# A nanobody against a Sphingomonas histidine kinase

A tryptophan on a helix of the target, a histidine kinase from Sphingomonas, is the landmark of this site. Its broad ring has a leucine and several aspartates for neighbours.

Target sequence: MCHALVIEDDWLIADHIICLIEQAGATSIAQADTQDAAIEQARHRRPDIIVSDVKLLEGTGPAAVQRILSQYGDLPVIFVTGTPEDCIPFAPPMVILNKPVNDAVVVDTFRRLAPR

Starting nanobody: EVQLLESGGGLVQPGGSLRLSCAASGFTFRNYFMSWVRQAPGKGPEWVSGISKNGRRTYYARSVKGRFTISRDNSKNTLYLQMNSLRAEDTAVYYCARVDPSGSRRSELFDSKYRGQGTLVTVSS

Structure prediction before any mutation:
Amino acid sequence: MCHALVIEDDWLIADHIICLIEQAGATSIAQADTQDAAIEQARHRRPDIIVSDVKLLEGTGPAAVQRILSQYGDLPVIFVTGTPEDCIPFAPPMVILNKPVNDAVVVDTFRRLAPR
Amino acid sequence: EVQLLESGGGLVQPGGSLRLSCAASGFTFRNYFMSWVRQAPGKGPEWVSGISKNGRRTYYARSVKGRFTISRDNSKNTLYLQMNSLRAEDTAVYYCARVDPSGSRRSELFDSKYRGQGTLVTVSS
């Protein structure tokens, strides 16, 4: 059983990621489009893995992830970004994937990092 | 050619409900993501809601989440928006829009090429 949190404010990109990680083994998925919404979703149900954009219209993915990790301990994180240099250094475990993402790379990365 | 015809708008009091419909023709409806966008008087366009091809995944702007429900009936080539707990700030012209599968950014959802003429919703005492 794998509960994923997708942090993405573009609903078409979020839908694409959701399709890919369902193929990769996610059994339930929460989506959040802001930093605060992501933190609230994690409080409602802790994710086993996070897939996050870096920039959001309200807040940032890294800030949301940092708060979630501080509250629940380390868990796998995949960042998807067009500008990897905008990612502030984070403690492991995390992977940064460049946009435009390759579908197979997303699926393979998720399978490697997800629990079980 | 692509045709989208919105209906169901009108005048409603705050707290009321409306159901918008969008009749689609000229394309294979079930092959496209669909969305609702709105434009309040004197404001720029605002994305309201989106729905996947088979209708199983739905997405909402924060301003409407919990109050609005997007749905579709692919056998009738029709998109719906159920609007509950309406507020004055929901007053706008509502447009049905076809979303092309190019991985469009949020701003590209307001492209008027594939949207209807709109239906006016007025929420007023």

All structures and outcomes here are computed, from predicted complexes evaluated at the interface, and none is measured. Numbering runs sequentially along each chain, without an antibody scheme, and substitutions are always in the binder.

At the start, binder F33, W47, Y59 and V99 surround target W11. Binder R57 and Y59 engage target D15, while binder R106 reaches target D9 and D10. Each variant is built on the baseline, the best design so far.

## CDR2 and CDR3 around the tryptophan

Modeling suggests that with R57->K and R106->Y the binder loses much of its affinity. In the baseline, R57 in CDR2 forms a salt bridge with target D15, and R106 in CDR3 hydrogen-bonds to the backbone of target D9. Arginine suits such acidic surroundings, but the variant cannot be placed reliably, so neither substitution can be singled out.

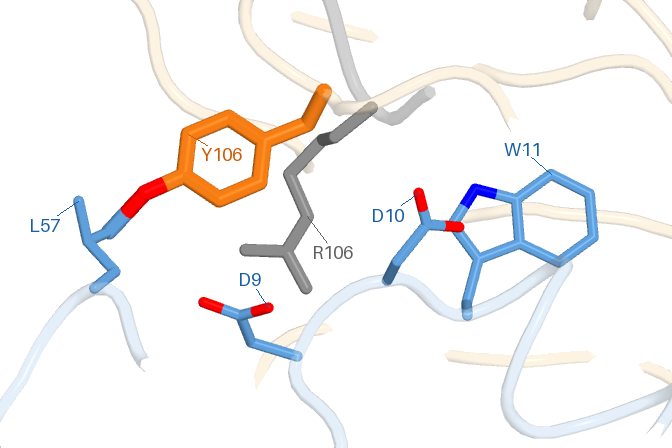
R106->Y near target D9, D10 and W11, with the old side chain gray, the new one orange and target residues blue. In every panel, a dashed line is a polar contact in that particular model; a bond that most other predictions lack is treated as absent in the text.

If I51->F, Y59->L, S104->M and R106->Y are introduced, the target is expected to find the binder a far looser partner. No dependable arrangement emerges. Among several possible causes, leucine lacks both the ring that Y59 lays against target W11 and the hydroxyl it offers target D15.

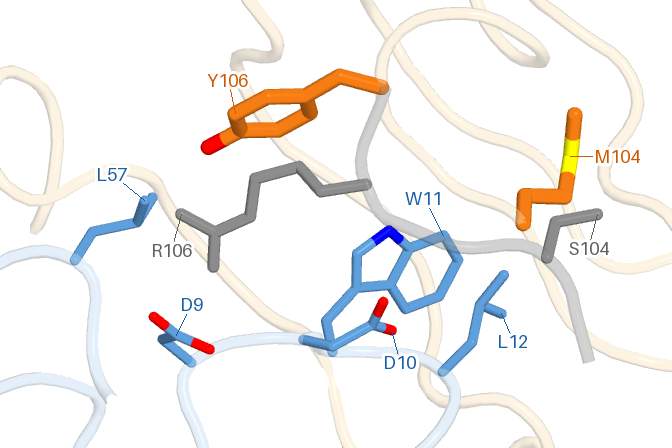
R106->Y and S104->M, overlaid on the baseline complex near target D9, D10 and L12.

The CDR3 pair V99->M and S104->M renders the binder much less potent in the prediction. Both original residues lie against target L12, and V99 also meets target W11. Two long methionines may crowd that surface, though their placement is too uncertain to tell.

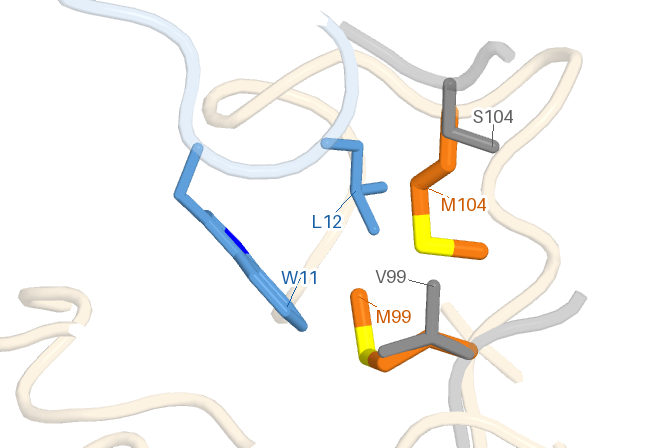
V99->M and S104->M, overlaid on the baseline complex beside target W11 and L12.

In CDR2, G50->A with S52->K is predicted to weaken binding sharply. The small originals only graze target W11 and D15, respectively. A lysine near an aspartate looks attractive, yet the model finds no convincing complex, and the contacts do not explain why.

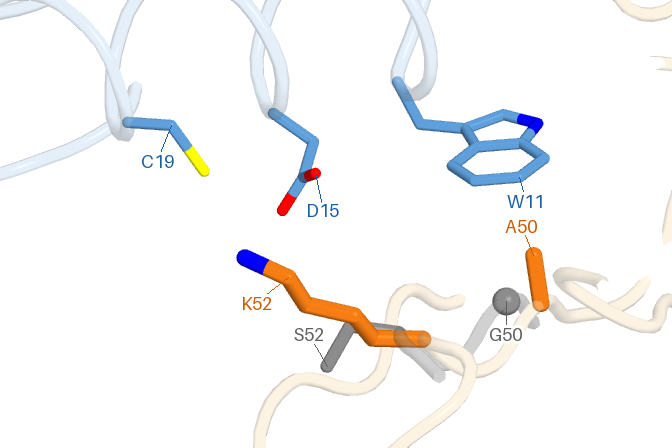
S52->K and G50->A with target W11, D15 and C19.

## CDR1 and the target aspartates

With F33->Q and R57->G, modelled binding is compromised. Glutamine in CDR1 keeps the phenylalanine's contacts with target W11 and L12 and adds a hydrogen bond to target D15. Glycine, however, gives up the salt bridge to that aspartate, and binder R62 leaves target D33. The new bond may not repay those losses, and the starting design remains the baseline.

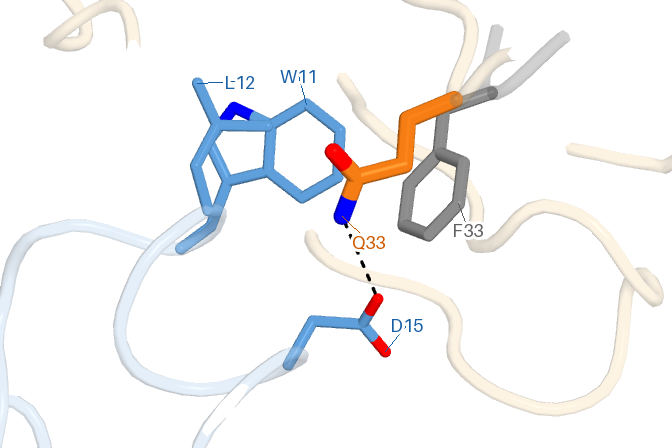
F33->Q beside target W11, L12 and D15.

Modeling suggests that with F33->P and R105->S the binder gains affinity. Proline still rests on target W11 and L12, though no longer on D15. Where R105 merely brushed target D10, serine hydrogen-bonds to it through both backbone and side chain, and also touches target W11. Binder S104 now bonds to target D10 too.

Meanwhile binder R57 trades its packing against target D15 for target I18 and gains a salt bridge to target E22, and binder R62 loses target D33. The new hydrogen bonds plausibly help, but the two substitutions cannot be separated. Both are carried into the new baseline.

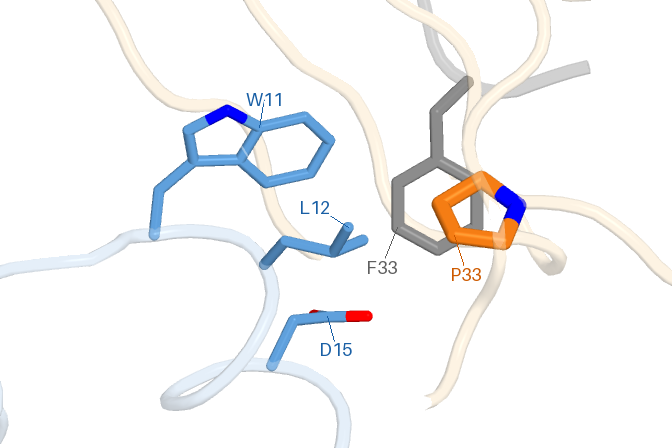
F33->P beside target W11, L12 and D15.

Given S35->Y and R106->T, the target is expected to find the binder a looser partner. The CDR1 tyrosine makes fuller contact with target W11 than serine did. But threonine loses the salt bridge that R106 makes to target D9 in this baseline, and binder S104 and S105 release target D10. The arginine may help hold this arrangement of the loop.

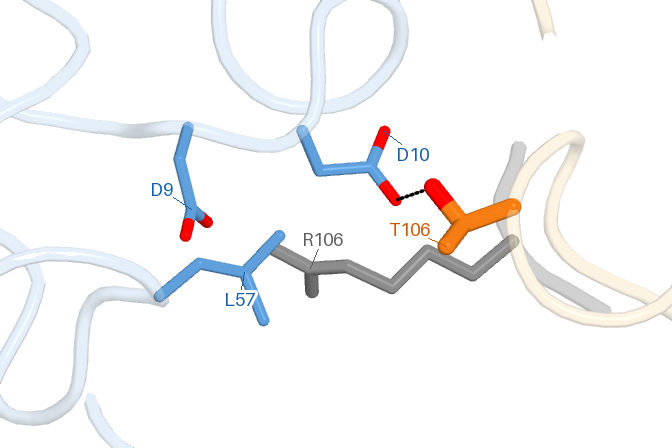
R106->T with target D9, D10 and L57.

## CDR3 and the CDR2 flank

Together, R30->S, G103->A, S104->L and R106->Y render the binder far less potent in the model. R30 in CDR1 has no lasting contact to lose, whereas S104 and R106 hold target D10 and D9. Losing those polar links without a replacement could explain why the variant has no reliable placement.

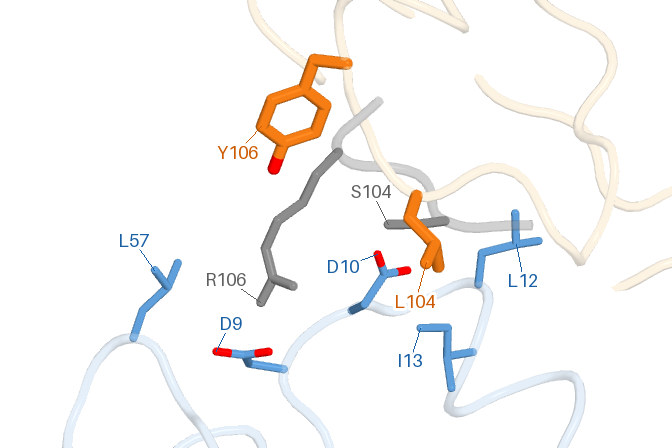
R106->Y and S104->L, overlaid on the baseline complex near target D9, D10, L12 and I13.

The combination P33->A, V99->S, S104->V and S105->R is predicted to weaken binding. Alanine keeps target W11 but loses L12, while S99 touches both, as valine did. V104 and R105 only skim target D10, where the serines made hydrogen bonds. Here a short hydroxyl seems to serve that carboxylate better than a long, positive side chain.

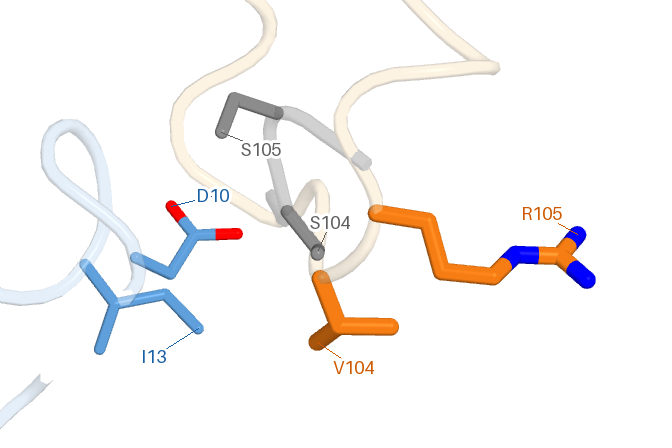
S105->R and S104->V near target D10 and I13, with the baseline binder overlaid on the variant complex.

With S104->V and R106->Y alone, computed binding is severely compromised. Valine has no hydroxyl for target D10, and tyrosine has no charge for target D9. The complex becomes uncertain, presumably because nothing makes up for those links.

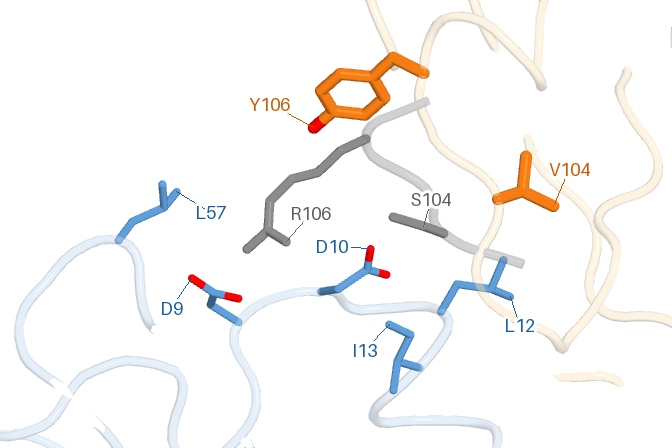
R106->Y and S104->V with target D9, D10, L12 and I13.

Modeling suggests that with G50->I, G103->R, S105->R and R106->Q the binder loses a great deal of affinity. Two glycines near the target become bulky, the serine bonded to target D10 goes, and so does the charge paired with target D9. Any of these could matter, and there is no trustworthy structure to decide among them.

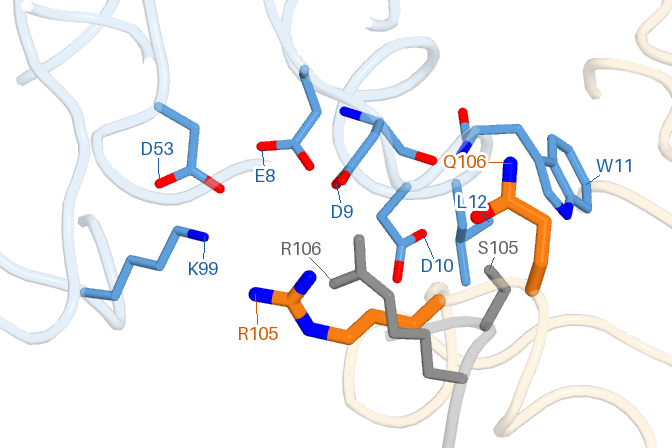
R106->Q and S105->R, overlaid on the baseline complex near target D9, D10 and W11.

If I51->L, S52->Y, Y59->F and V99->L are built in, the target is predicted to find the binder a much looser partner. Phenylalanine keeps the ring of Y59 but cannot hydrogen-bond to target D15, and positions 52 and 99 grow beside the target helix. A lost bond and crowding are both plausible, but the model cannot settle where this variant sits.

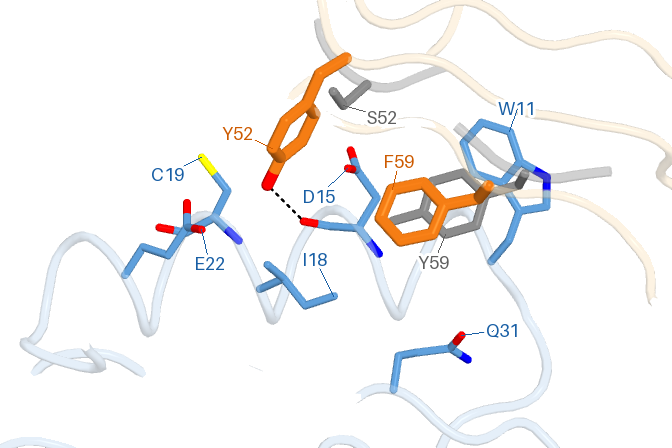
Y59->F and S52->Y with target W11, D15, I18 and E22.

## The length of CDR3 and its neighbours

R56->H with R106->L renders the binder far less potent in the prediction. R56 in CDR2 only grazes target E22, and neither new residue keeps a stable contact. The salt bridge to target D9 disappears along with the bonds from binder S104 and S105 to target D10. Those also went in the variant carrying threonine at 106, which suggests that these links depend on one another.

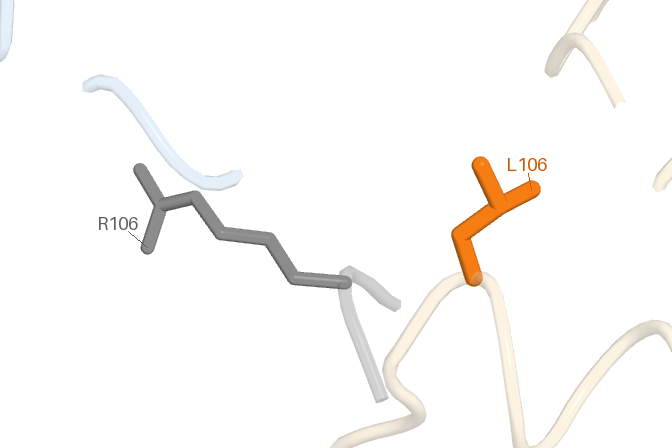
R106->L, with the baseline binder overlaid on the variant complex.

The set M34->W, Y59->N, S105->K and E108->F is predicted to weaken binding greatly. It removes the tyrosine that serves target W11 and D15 and the serine that serves target D10. Binder position 34 usually faces the nanobody core, so tryptophan might also disturb the fold. Without a credible complex, the cause stays open.

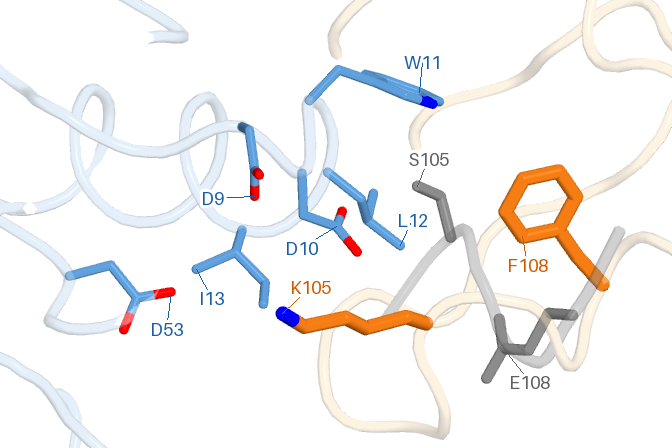
S105->K and E108->F, overlaid on the baseline complex near target D10, W11 and L12.

With V99->A, G103->L, S104->Q and R106->Y, modelled binding is improved. Alanine retains contact with target W11 and L12. Where glycine hardly met the target, L103 settles against target H16, L20 and V101, a largely nonpolar patch suited to leucine. Q104 leaves target D10 to lie against target P100 and hydrogen-bond to the backbone of target V101. Y106 exchanges the salt bridge for packing against target D10 and L12.

Binder S105 loses its hold on target D10 and W11, while binder Y59 gains a hydrogen bond to target Q31. Every earlier variant containing R106->Y fares far worse than its baseline, so the tyrosine is probably accommodated here because the loop finds other support. All four substitutions pass into the baseline.

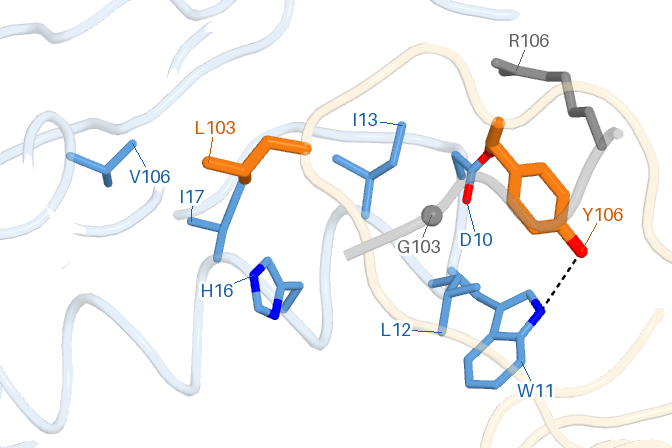
G103->L and R106->Y near target D10, L12 and H16, with the previous binder overlaid on the variant complex.

Modeling suggests that with L103->A and E108->D the binder loses affinity. Alanine no longer reaches target H16, L20 or V101, and the hydrogen bonds from binder Q104 to target V101 and binder Y59 to target Q31 vanish. Position 108 has no persistent contact either way, so the missing leucine is the likelier cause, though it is not tested alone. The baseline stands.

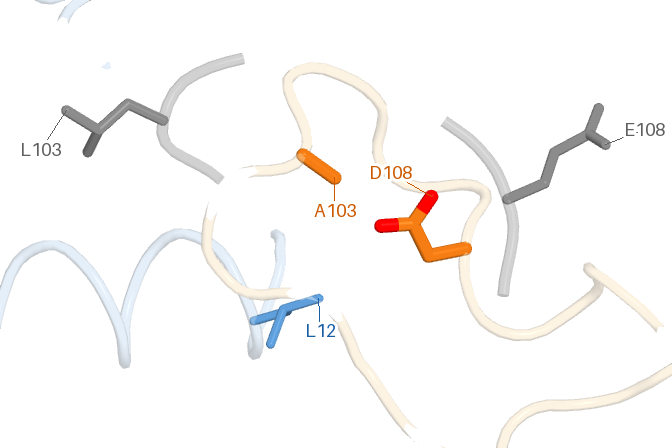
L103->A and E108->D near target L12, with the baseline binder overlaid on the variant complex.

## The interface as a whole

The best design carries F33->P, V99->A, G103->L, S104->Q, R105->S and R106->Y. It is predicted to bind far better than the start, with moderate confidence in the modelled interface.

Final sequence: EVQLLESGGGLVQPGGSLRLSCAASGFTFRNYPMSWVRQAPGKGPEWVSGISKNGRRTYYARSVKGRFTISRDNSKNTLYLQMNSLRAEDTAVYYCARADPSLQSYSELFDSKYRGQGTLVTVSS

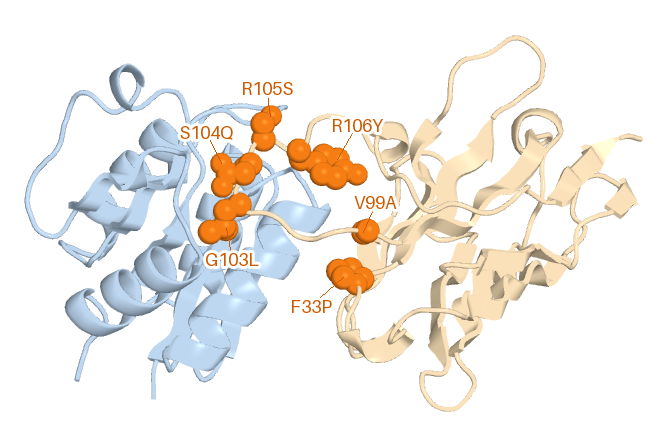
The final complex, with the target pale blue, the binder pale orange and side chains that differ from the start as orange spheres.

The predictions favor a nonpolar cradle for target W11 and L12: compact residues at binder positions 33 and 99, with binder W47 and Y59 against the tryptophan. They favor keeping Y59, which hydrogen-bonds to target D15 and Q31, and R57, which pairs with target D15 and E22. Binder R62 adds a salt bridge to target E58.

For CDR3 they allow two arrangements. In one, serines at 104 and 105 and arginine at 106 hold target D9 and D10. In the preferred one, leucine at 103 covers target H16, L20 and V101, glutamine at 104 bonds to the target backbone, and tyrosine at 106 lies over target D10 and L12.

They disfavor giving up the first arrangement without supplying the second. Variants that enlarge binder positions 50, 52 or 99, or replace R57 or Y59, also fare worse in the models, although each of those changes comes with others, so the warning applies to the combinations tried.